# Tuning a nanobody against a transglutaminase-like protein

The target is a transglutaminase-like domain-containing protein from Scytonema.

Target sequence: MKKKNLPANSPCEVLQTILAPYAAMKHLDCQDLARVIITVLAEIDIPYEVFVGRVSYQKWQSPKHIWIDIHGEMRIDFRLKHCTRLQADMISSKTMPYGVFNPYDFPEYVYRGDAIYMTVPPKPILEEILDPMRREPVDCSFY

Starting nanobody, numbered sequentially like the target: EVQLVESGGGLVQAGGSLRLSCVASGITFYSDFTAWYRQPPGNERDWVATIFYRFQEFADSVKGRFTVSRDNAKNTLYLQMNSLEPEDTATYYCWDSKNQIWGQGTLVTVSS

Backbone model:
Amino acid sequence: MKKKNLPANSPCEVLQTILAPYAAMKHLDCQDLARVIITVLAEIDIPYEVFVGRVSYQKWQSPKHIWIDIHGEMRIDFRLKHCTRLQADMISSKTMPYGVFNPYDFPEYVYRGDAIYMTVPPKPILEEILDPMRREPVDCSFY
Amino acid sequence: EVQLVESGGGLVQAGGSLRLSCVASGITFYSDFTAWYRQPPGNERDWVATIFYRFQEFADSVKGRFTVSRDNAKNTLYLQMNSLEPEDTATYYCWDSKNQIWGQGTLVTVSS
């Protein structure tokens, strides 16, 4: 006799399941996705830090990139592939970090950056961000 | 060492309520992914509820009847079971994902 499948077995798997529908929204750029993610984290009361910096893999270095850390044990980055303009020879033999993961599982990918303050958007602003009829990203100037 | 100890099980009539406790030592529940499971007689363990920070989720069979909470000062996870049915008869276990450990279990018997 089999019961309904269990939810994800780890914090990373649970959080990735919650966030994946937003990460699938093509109109959300890196900043808007980060704003949606921190709204979800605040709602479930998970402390986080938002970082801006660069990701290095061997000789390759990303352009300016944004990610979210939780206690240094979980990293949230759904957009590294989009920012890398991937080379087949750089990624074909190795799994690139994606989603919600433990940074220690990807030691070849070095994330370097600084924590930034990012405001959790008020609900009316969040609704505008999530509206698929918006074709251009929200202004990325929050330095 | 890390240890989980369940308590609060017993015999109860259908429609009754019980509150189970899971006391932890060597870990802190607040940030841990923790869960309640149950094992009916002669069956495999079934998931009941999960708590992780303020995130909570319940098996469909117990939604609306069971609630989960924790007391961080006592390092204790609770399962409040209301409107109990004979099908809720099982040994109830708490589980901690970080340390991959189970408690010893506490038996709940629901009579009709």
């Amino acid at each position: 006799m089999k019961k309904k499948n269990l939810p994800a077995n780890s914090p990373c798997e649970v959080l990735q399941t919650i966030l994946a529908p937003y990460a699938a929204m093509k109109h959300l750029d890196c900043q808007d996705l980060a704003r949606v993610i921190i709204t979800v984290l605040a709602e479930i009361d998970i402390p986080y830090e938002v970082f801006v910096g660069r990701v290095s893999y061997q000789k390759w270095q990303s352009p300016k990139h944004i990610w979210i850390d939780i206690h240094g044990e979980m990293r949230i980055d759904f957009r590294l592939k989009h920012c890398t303009r991937l080379q087949a020879d750089m990624i074909s033999s190795k799994t690139m970090p994606y989603g919600v993961f433990n940074p220690y599982d990807f030691p070849e990918y070095v994330y370097r950056g600084d924590a930034i303050y990012m405001t959790v958007p008020p609900k009316p602003i969040l609704e505008e961000i999530l509206d698929p009829m918006r074709r251009e990203p929200v202004d990325c100037s929050f330095y | 060492e890390v240890q989980l100890v369940e308590s609060g099980g017993g015999l109860v009539q259908a429609g009754g309520s019980l509150r189970l406790s899971c006391v932890a030592s060597g870990i802190t529940f607040y940030s841990d992914f923790t869960a309640w499971y149950r094992q009916p007689p002669g069956n495999e363990r079934d998931w009941v509820a999960t708590i992780f920070y303020r995130f909570q989720e319940f098996a469909d069979s117990v939604k609306g009847r069971f609630t989960v909470s924790r007391d961080n000062a006592k390092n204790t996870l609770y399962l409040q079971m209301n409107s109990l049915e004979p099908e809720d008869t099982a040994t109830y276990y708490c589980w901690d994902s970080k340390n991959q450990i189970w408690g010893q279990g506490t038996l709940v018997t629901v009579s009709s």

All structures and outcomes here are computed rather than measured, so every statement about binding is a prediction from a modeled interface.

## CDR2 and the target's I44 and D45

Round 1 applies Y30R/R54G/F58Y to the starting design. Binder R54 packs against target I44 and D45, with a backbone-to-backbone hydrogen bond to the first and a salt bridge to the second. Binder Y30 and F58 have no steady contacts. The variant is predicted to bind worse. It has no reliable pose, but losing the salt bridge is a plausible cause.

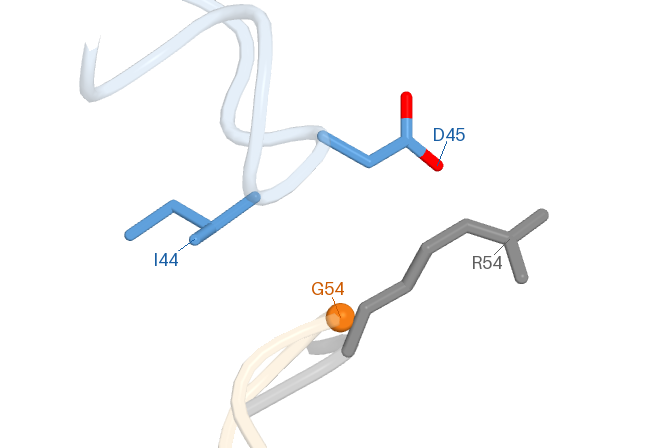
R54G beside target I44 and D45, with the old side chain in gray, the new in orange and target residues in blue. In every panel, a dashed line is a polar contact in that particular model; some don't hold up in repeat predictions, and the text doesn't count them.

Round 2 tries Y30N/T50V/R54H, where again only R54 starts out in steady contact with the target. The combination is predicted to be deleterious, and its placement is uncertain. Histidine, shorter than arginine and mostly uncharged, may be a poor partner for target D45.

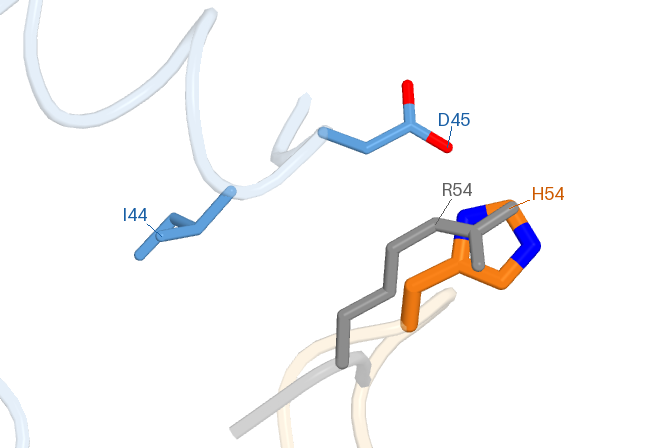
R54H beside target I44 and D45.

## The surfaces around target P11 and I46

Round 3 makes Y30E/S97M, where S97 in CDR3 only grazes target N9, S10 and P11. This pair is predicted to bind worse than the incumbent, still the starting design. No dependable pose emerges to explain why.

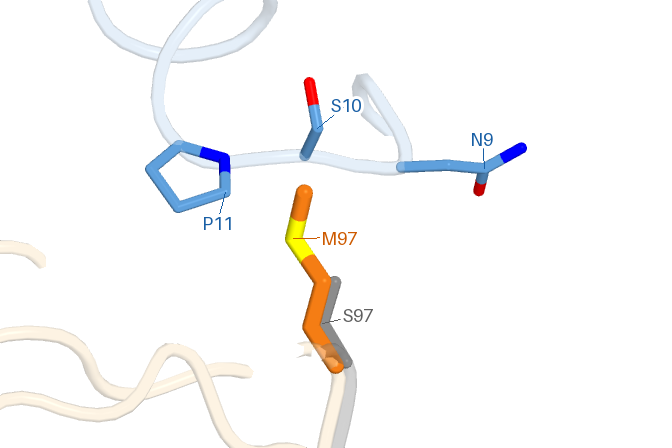
S97M near target N9, S10 and P11, with the variant laid onto the earlier pose.

In round 4, F33Y/F52L/R54F replaces the arginine and two rings: F33, lying against target A8 through P11 and V14, and F52, touching target P11 and I46. The set is predicted to be deleterious. With three contacting residues changed and no trustworthy pose, none can be singled out.

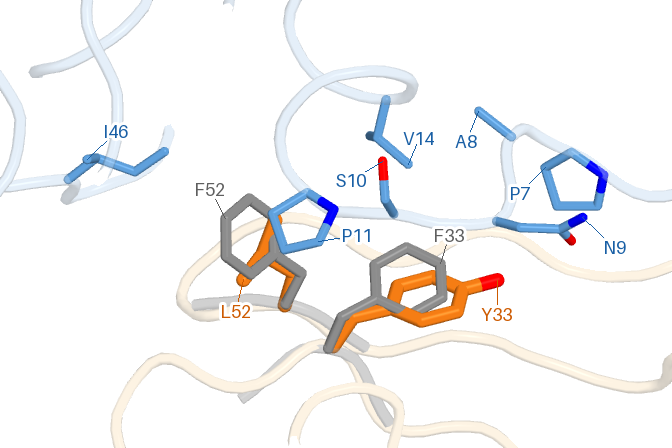
F33Y/F52L laid onto the earlier pose, near target residues including P11, V14 and I46.

Round 5, Y53V/S97F, enlarges the CDR3 serine and shortens binder Y53, which rests on target I46 and P47. It is predicted to bind worse. The binding mode is unresolved, though valine probably covers less of that loop than a ring does.

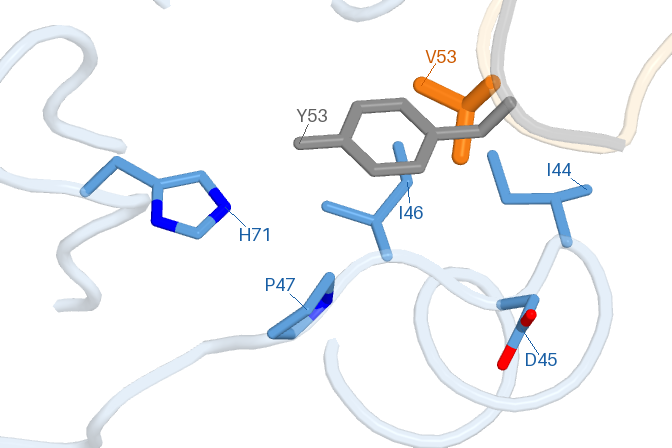
Y53V laid onto the earlier pose, beside target I44 through P47 and H71.

Round 6 changes the same two positions and the noncontacting K98, through Y53D/S97N/K98L. These substitutions are predicted to be deleterious, leaving the starting design as the incumbent. Again no pose is convincing, but an aspartate near target D45 could be repelled.

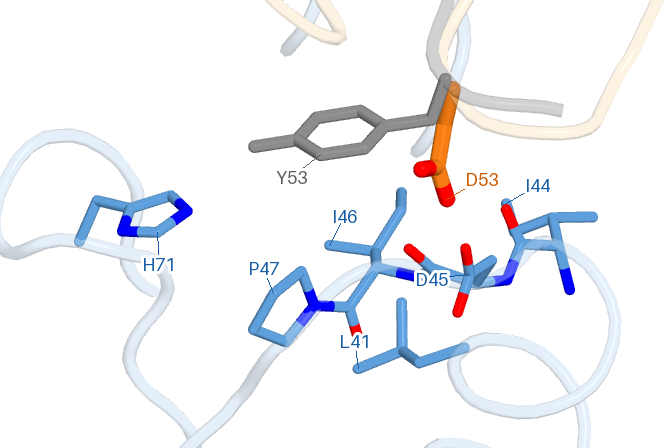
Y53D laid onto the earlier pose, near target residues including D45, I46, P47 and H71.

Round 7 tests F33S alone, removing the CDR1 ring from target A8 through P11 and V14. The variant is predicted to bind better and becomes the incumbent. S33 hydrogen-bonds to the backbone of target N9 and still touches P11. The pose shifts: binder F52 gains target V14 and L15, binder Y37 takes over target P7 from W47, and binder Y53 leaves target P47. The smaller residue seemingly lets CDR2 settle against the target helix.

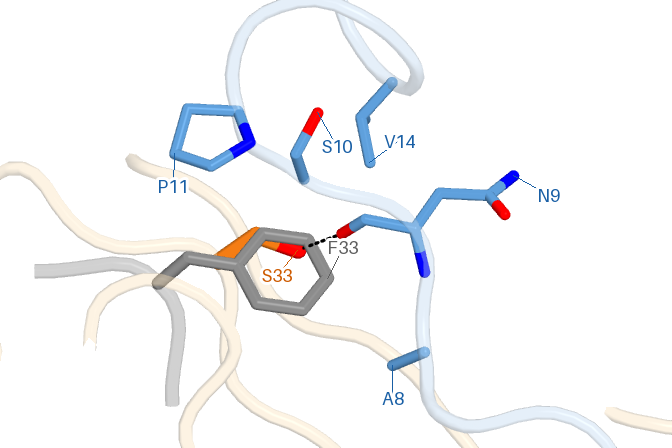
F33S beside target A8 through P11 and V14.

Round 8 exchanges that serine, with its bond to target N9, for tyrosine. S33Y is predicted to be strongly deleterious and gives no reliable pose. Together with the previous round, this suggests that an aromatic ring is too bulky here.

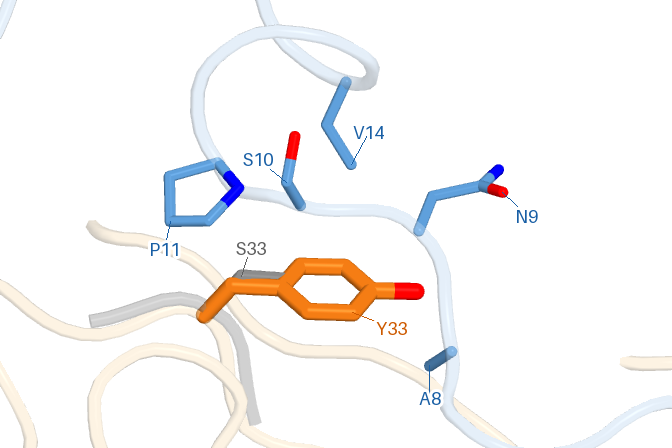
S33Y beside target A8 through P11 and V14.

## CDR2 and the target helix from P11 to I18

Round 9 introduces F52W/R54K. In the incumbent, F52 touches target P11, V14, L15 and I46, while R54 lies against target I44 and D45 and retains its backbone bond. The pair is predicted to bind far worse. Both changes look conservative, and without a credible pose the contacts offer no explanation.

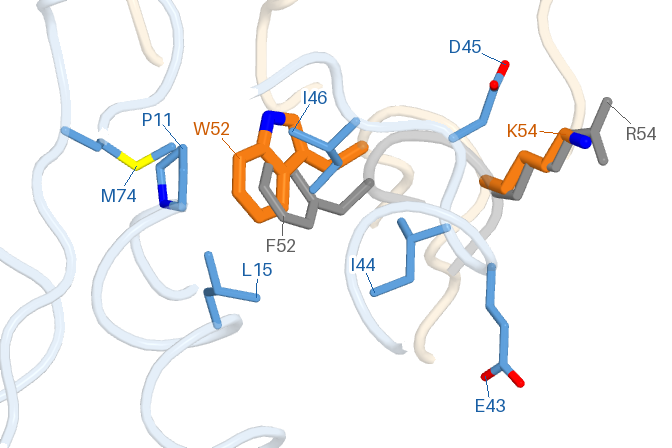
F52W/R54K among target residues including P11, L15, I44, D45 and M74.

Round 10 puts the same tryptophan in different company, as F52W/E57L/S97Y. Binder E57 has no steady partner, and S97 merely brushes target A8 through P11. The trio is predicted to be beneficial and is carried forward.

W52 keeps the phenylalanine's contacts and adds target M74, L57 meets target V14 and T17, and Y97 covers target N9 through P11. As the pose shifts, binder F55 gains target L15 and V40, R54 loses its backbone bond and its contact with target D45, and binder W102 leaves target P7. Broader hydrophobic burial probably outweighs these losses, although no single substitution can take the credit. F52W has now appeared in both a rejected and an accepted variant, so a group's outcome is a poor verdict on any one member.

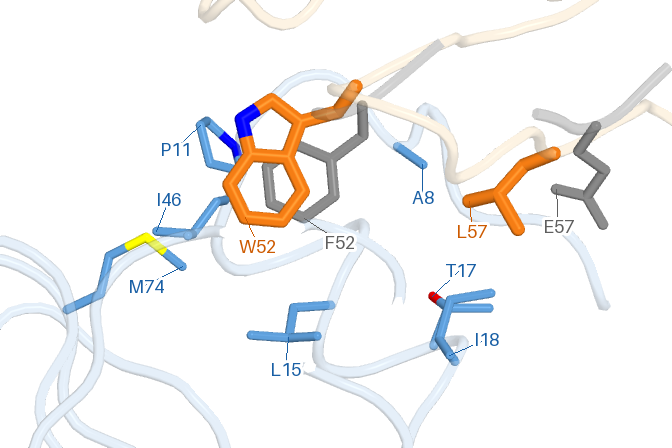
F52W/E57L among target residues including P11, L15, T17, I46 and M74.

Round 11 makes S33L/F55A. Binder S33 bonds to target N9 and touches P11, while F55 lies against target L15, I18, V40 and I44. The result is predicted to bind better and replaces the incumbent.

L33 trades the hydrogen bond for packing against target S10, P11 and V14, and A55 retains only target I44. Elsewhere, binder Y30 now touches and hydrogen-bonds to target D45, and Y53 regains target P47. Leucine may fill the space without a rigid ring's bulk, or alanine may give the neighboring tyrosines room to engage.

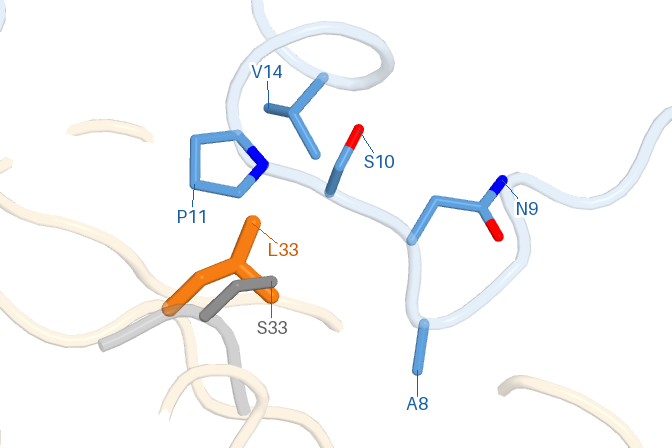
S33L beside target A8 through P11 and V14.

## CDR1, CDR2 and the target loop from D45 to P47

Round 12 tests L33T/Y53V. Binder L33 covers target S10, P11 and V14, while Y53 by now contacts target D45 through P47 and hydrogen-bonds to H71. The pair is predicted to be strongly deleterious. In a shifted pose, T33 keeps only target P11, and V53 only packing against H71. Binder Y30 and R54 lose their hydrogen bonds too. The shorter side chains likely loosen two patches at once, which new contacts from binder W95 and W102 to target P7 do not offset.

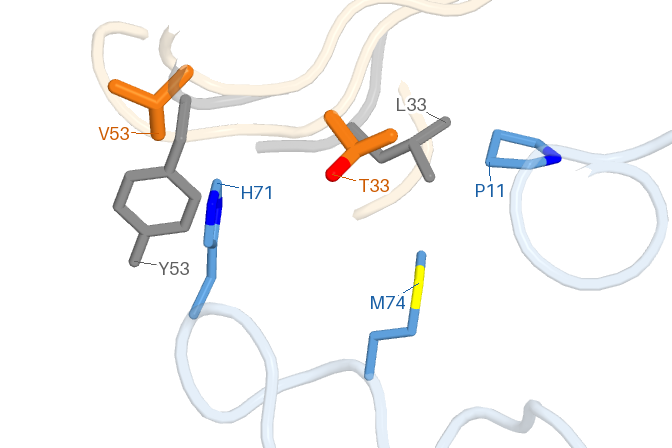
L33T/Y53V near target P11, H71 and M74, with the old binder laid onto the new pose.

In round 13, T28N/Y30R/Y53R changes the noncontacting T28 and the two tyrosines bonded to target D45 and H71. The variant is predicted to bind worse. R53 forms a salt bridge with target D45, bonds to its backbone and touches I46, but gives up P47 and H71. Neither N28 nor R30 finds a steady partner, though binder Y37 gains target L6. One new charge pair apparently cannot replace two well-placed tyrosines.

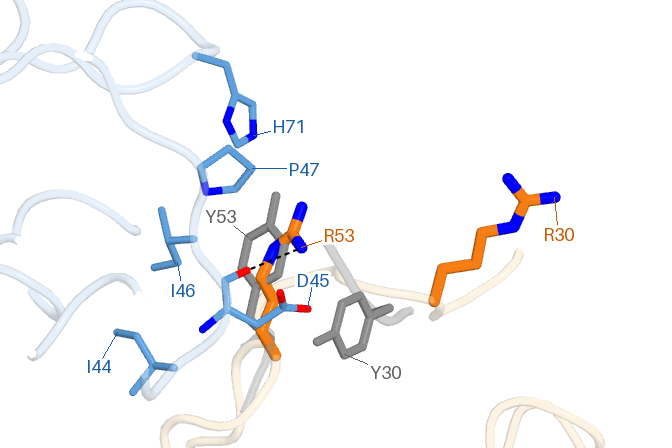
Y30R/Y53R beside target I44 through P47 and H71.

Round 14 isolates W52V, at the binder residue spanning target P11, V14, L15, I46 and M74. This substitution is predicted to be strongly deleterious. The nanobody can no longer be placed with confidence, plausibly because valine is too small to bridge the target's helix, loop and strand.

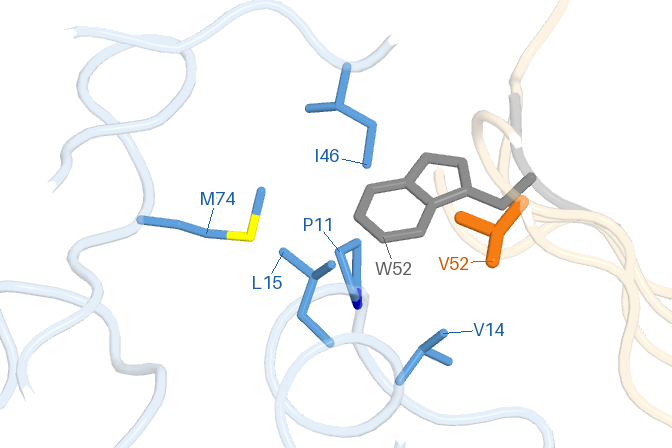
W52V laid onto the earlier pose, among target P11, V14, L15, I46 and M74.

Round 15 applies Y53R/R54G/Q56L. Binder Y53 holds the target loop and H71, R54 once more has its backbone bond to target I44 and lies against I44 and D45, and Q56 has no lasting contact. The design is predicted to bind worse. R53 bonds to the backbone of target D45 and touches I46, but loses P47 and H71. G54 keeps only the backbone bond, which needs no side chain, and binder Y30 stops packing against D45. Thinner packing along this loop is the likely cost.

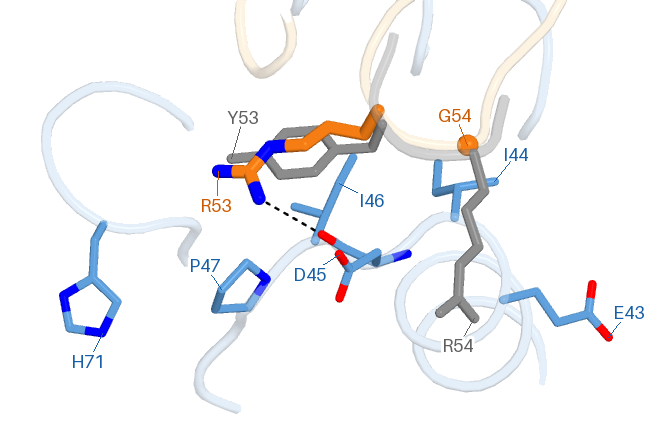
Y53R/R54G beside target E43 through P47 and H71.

Round 16, T28N/F29V/R54K, alters two CDR1 residues without steady contacts, plus the arginine on target I44 and D45. It is predicted to be beneficial and becomes the incumbent. K54 reproduces the arginine's packing and backbone bond, while N28 and V29 remain unengaged, so the contacts do not explain the gain. Since R54K also featured in round 9, its value may depend on its surroundings.

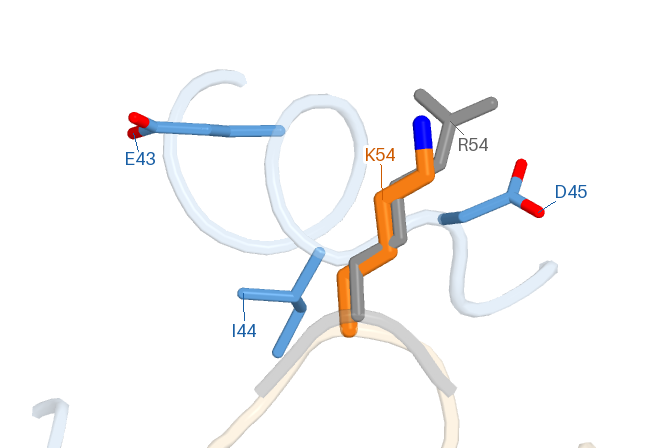
R54K beside target E43, I44 and D45.

## The whole interface

The best design comes from round 16. It carries T28N/F29V/F33L/F52W/R54K/F55A/E57L/S97Y, has a confidently modeled interface, and is predicted to bind far better than the starting nanobody.

Final sequence: EVQLVESGGGLVQAGGSLRLSCVASGINVYSDLTAWYRQPPGNERDWVATIWYKAQLFADSVKGRFTVSRDNAKNTLYLQMNSLEPEDTATYYCWDYKNQIWGQGTLVTVSS

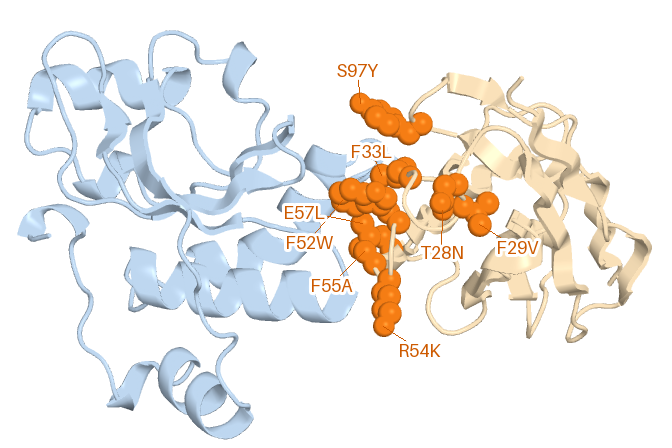
The final complex, with the target in pale blue, the binder in pale orange and side chains that differ from the start as orange spheres.

The predictions favor hydrophobic coverage of the target helix around P11 and V14. A large aromatic at binder position 52 is central, with tryptophan also reaching target I46 and M74. Position 33 suits a nonaromatic residue, either serine or, alongside A55, leucine. Binder L57 and Y97 extend the patch, though neither is tested alone, while W47, T50 and W95 engage the target loop from L6 to N9.

Around target I44 through P47, the predictions favor binder tyrosines at 30 and 53, hydrogen-bonded to target D45 and H71 respectively. At 54 they favor a long, basic side chain, with the backbone paired to target I44. The evidence for these three positions comes from combined substitutions, but every variant replacing either tyrosine is predicted to bind worse. The clearest things to avoid, each supported by a single substitution, are an aromatic ring at binder position 33 and a small side chain such as valine at 52.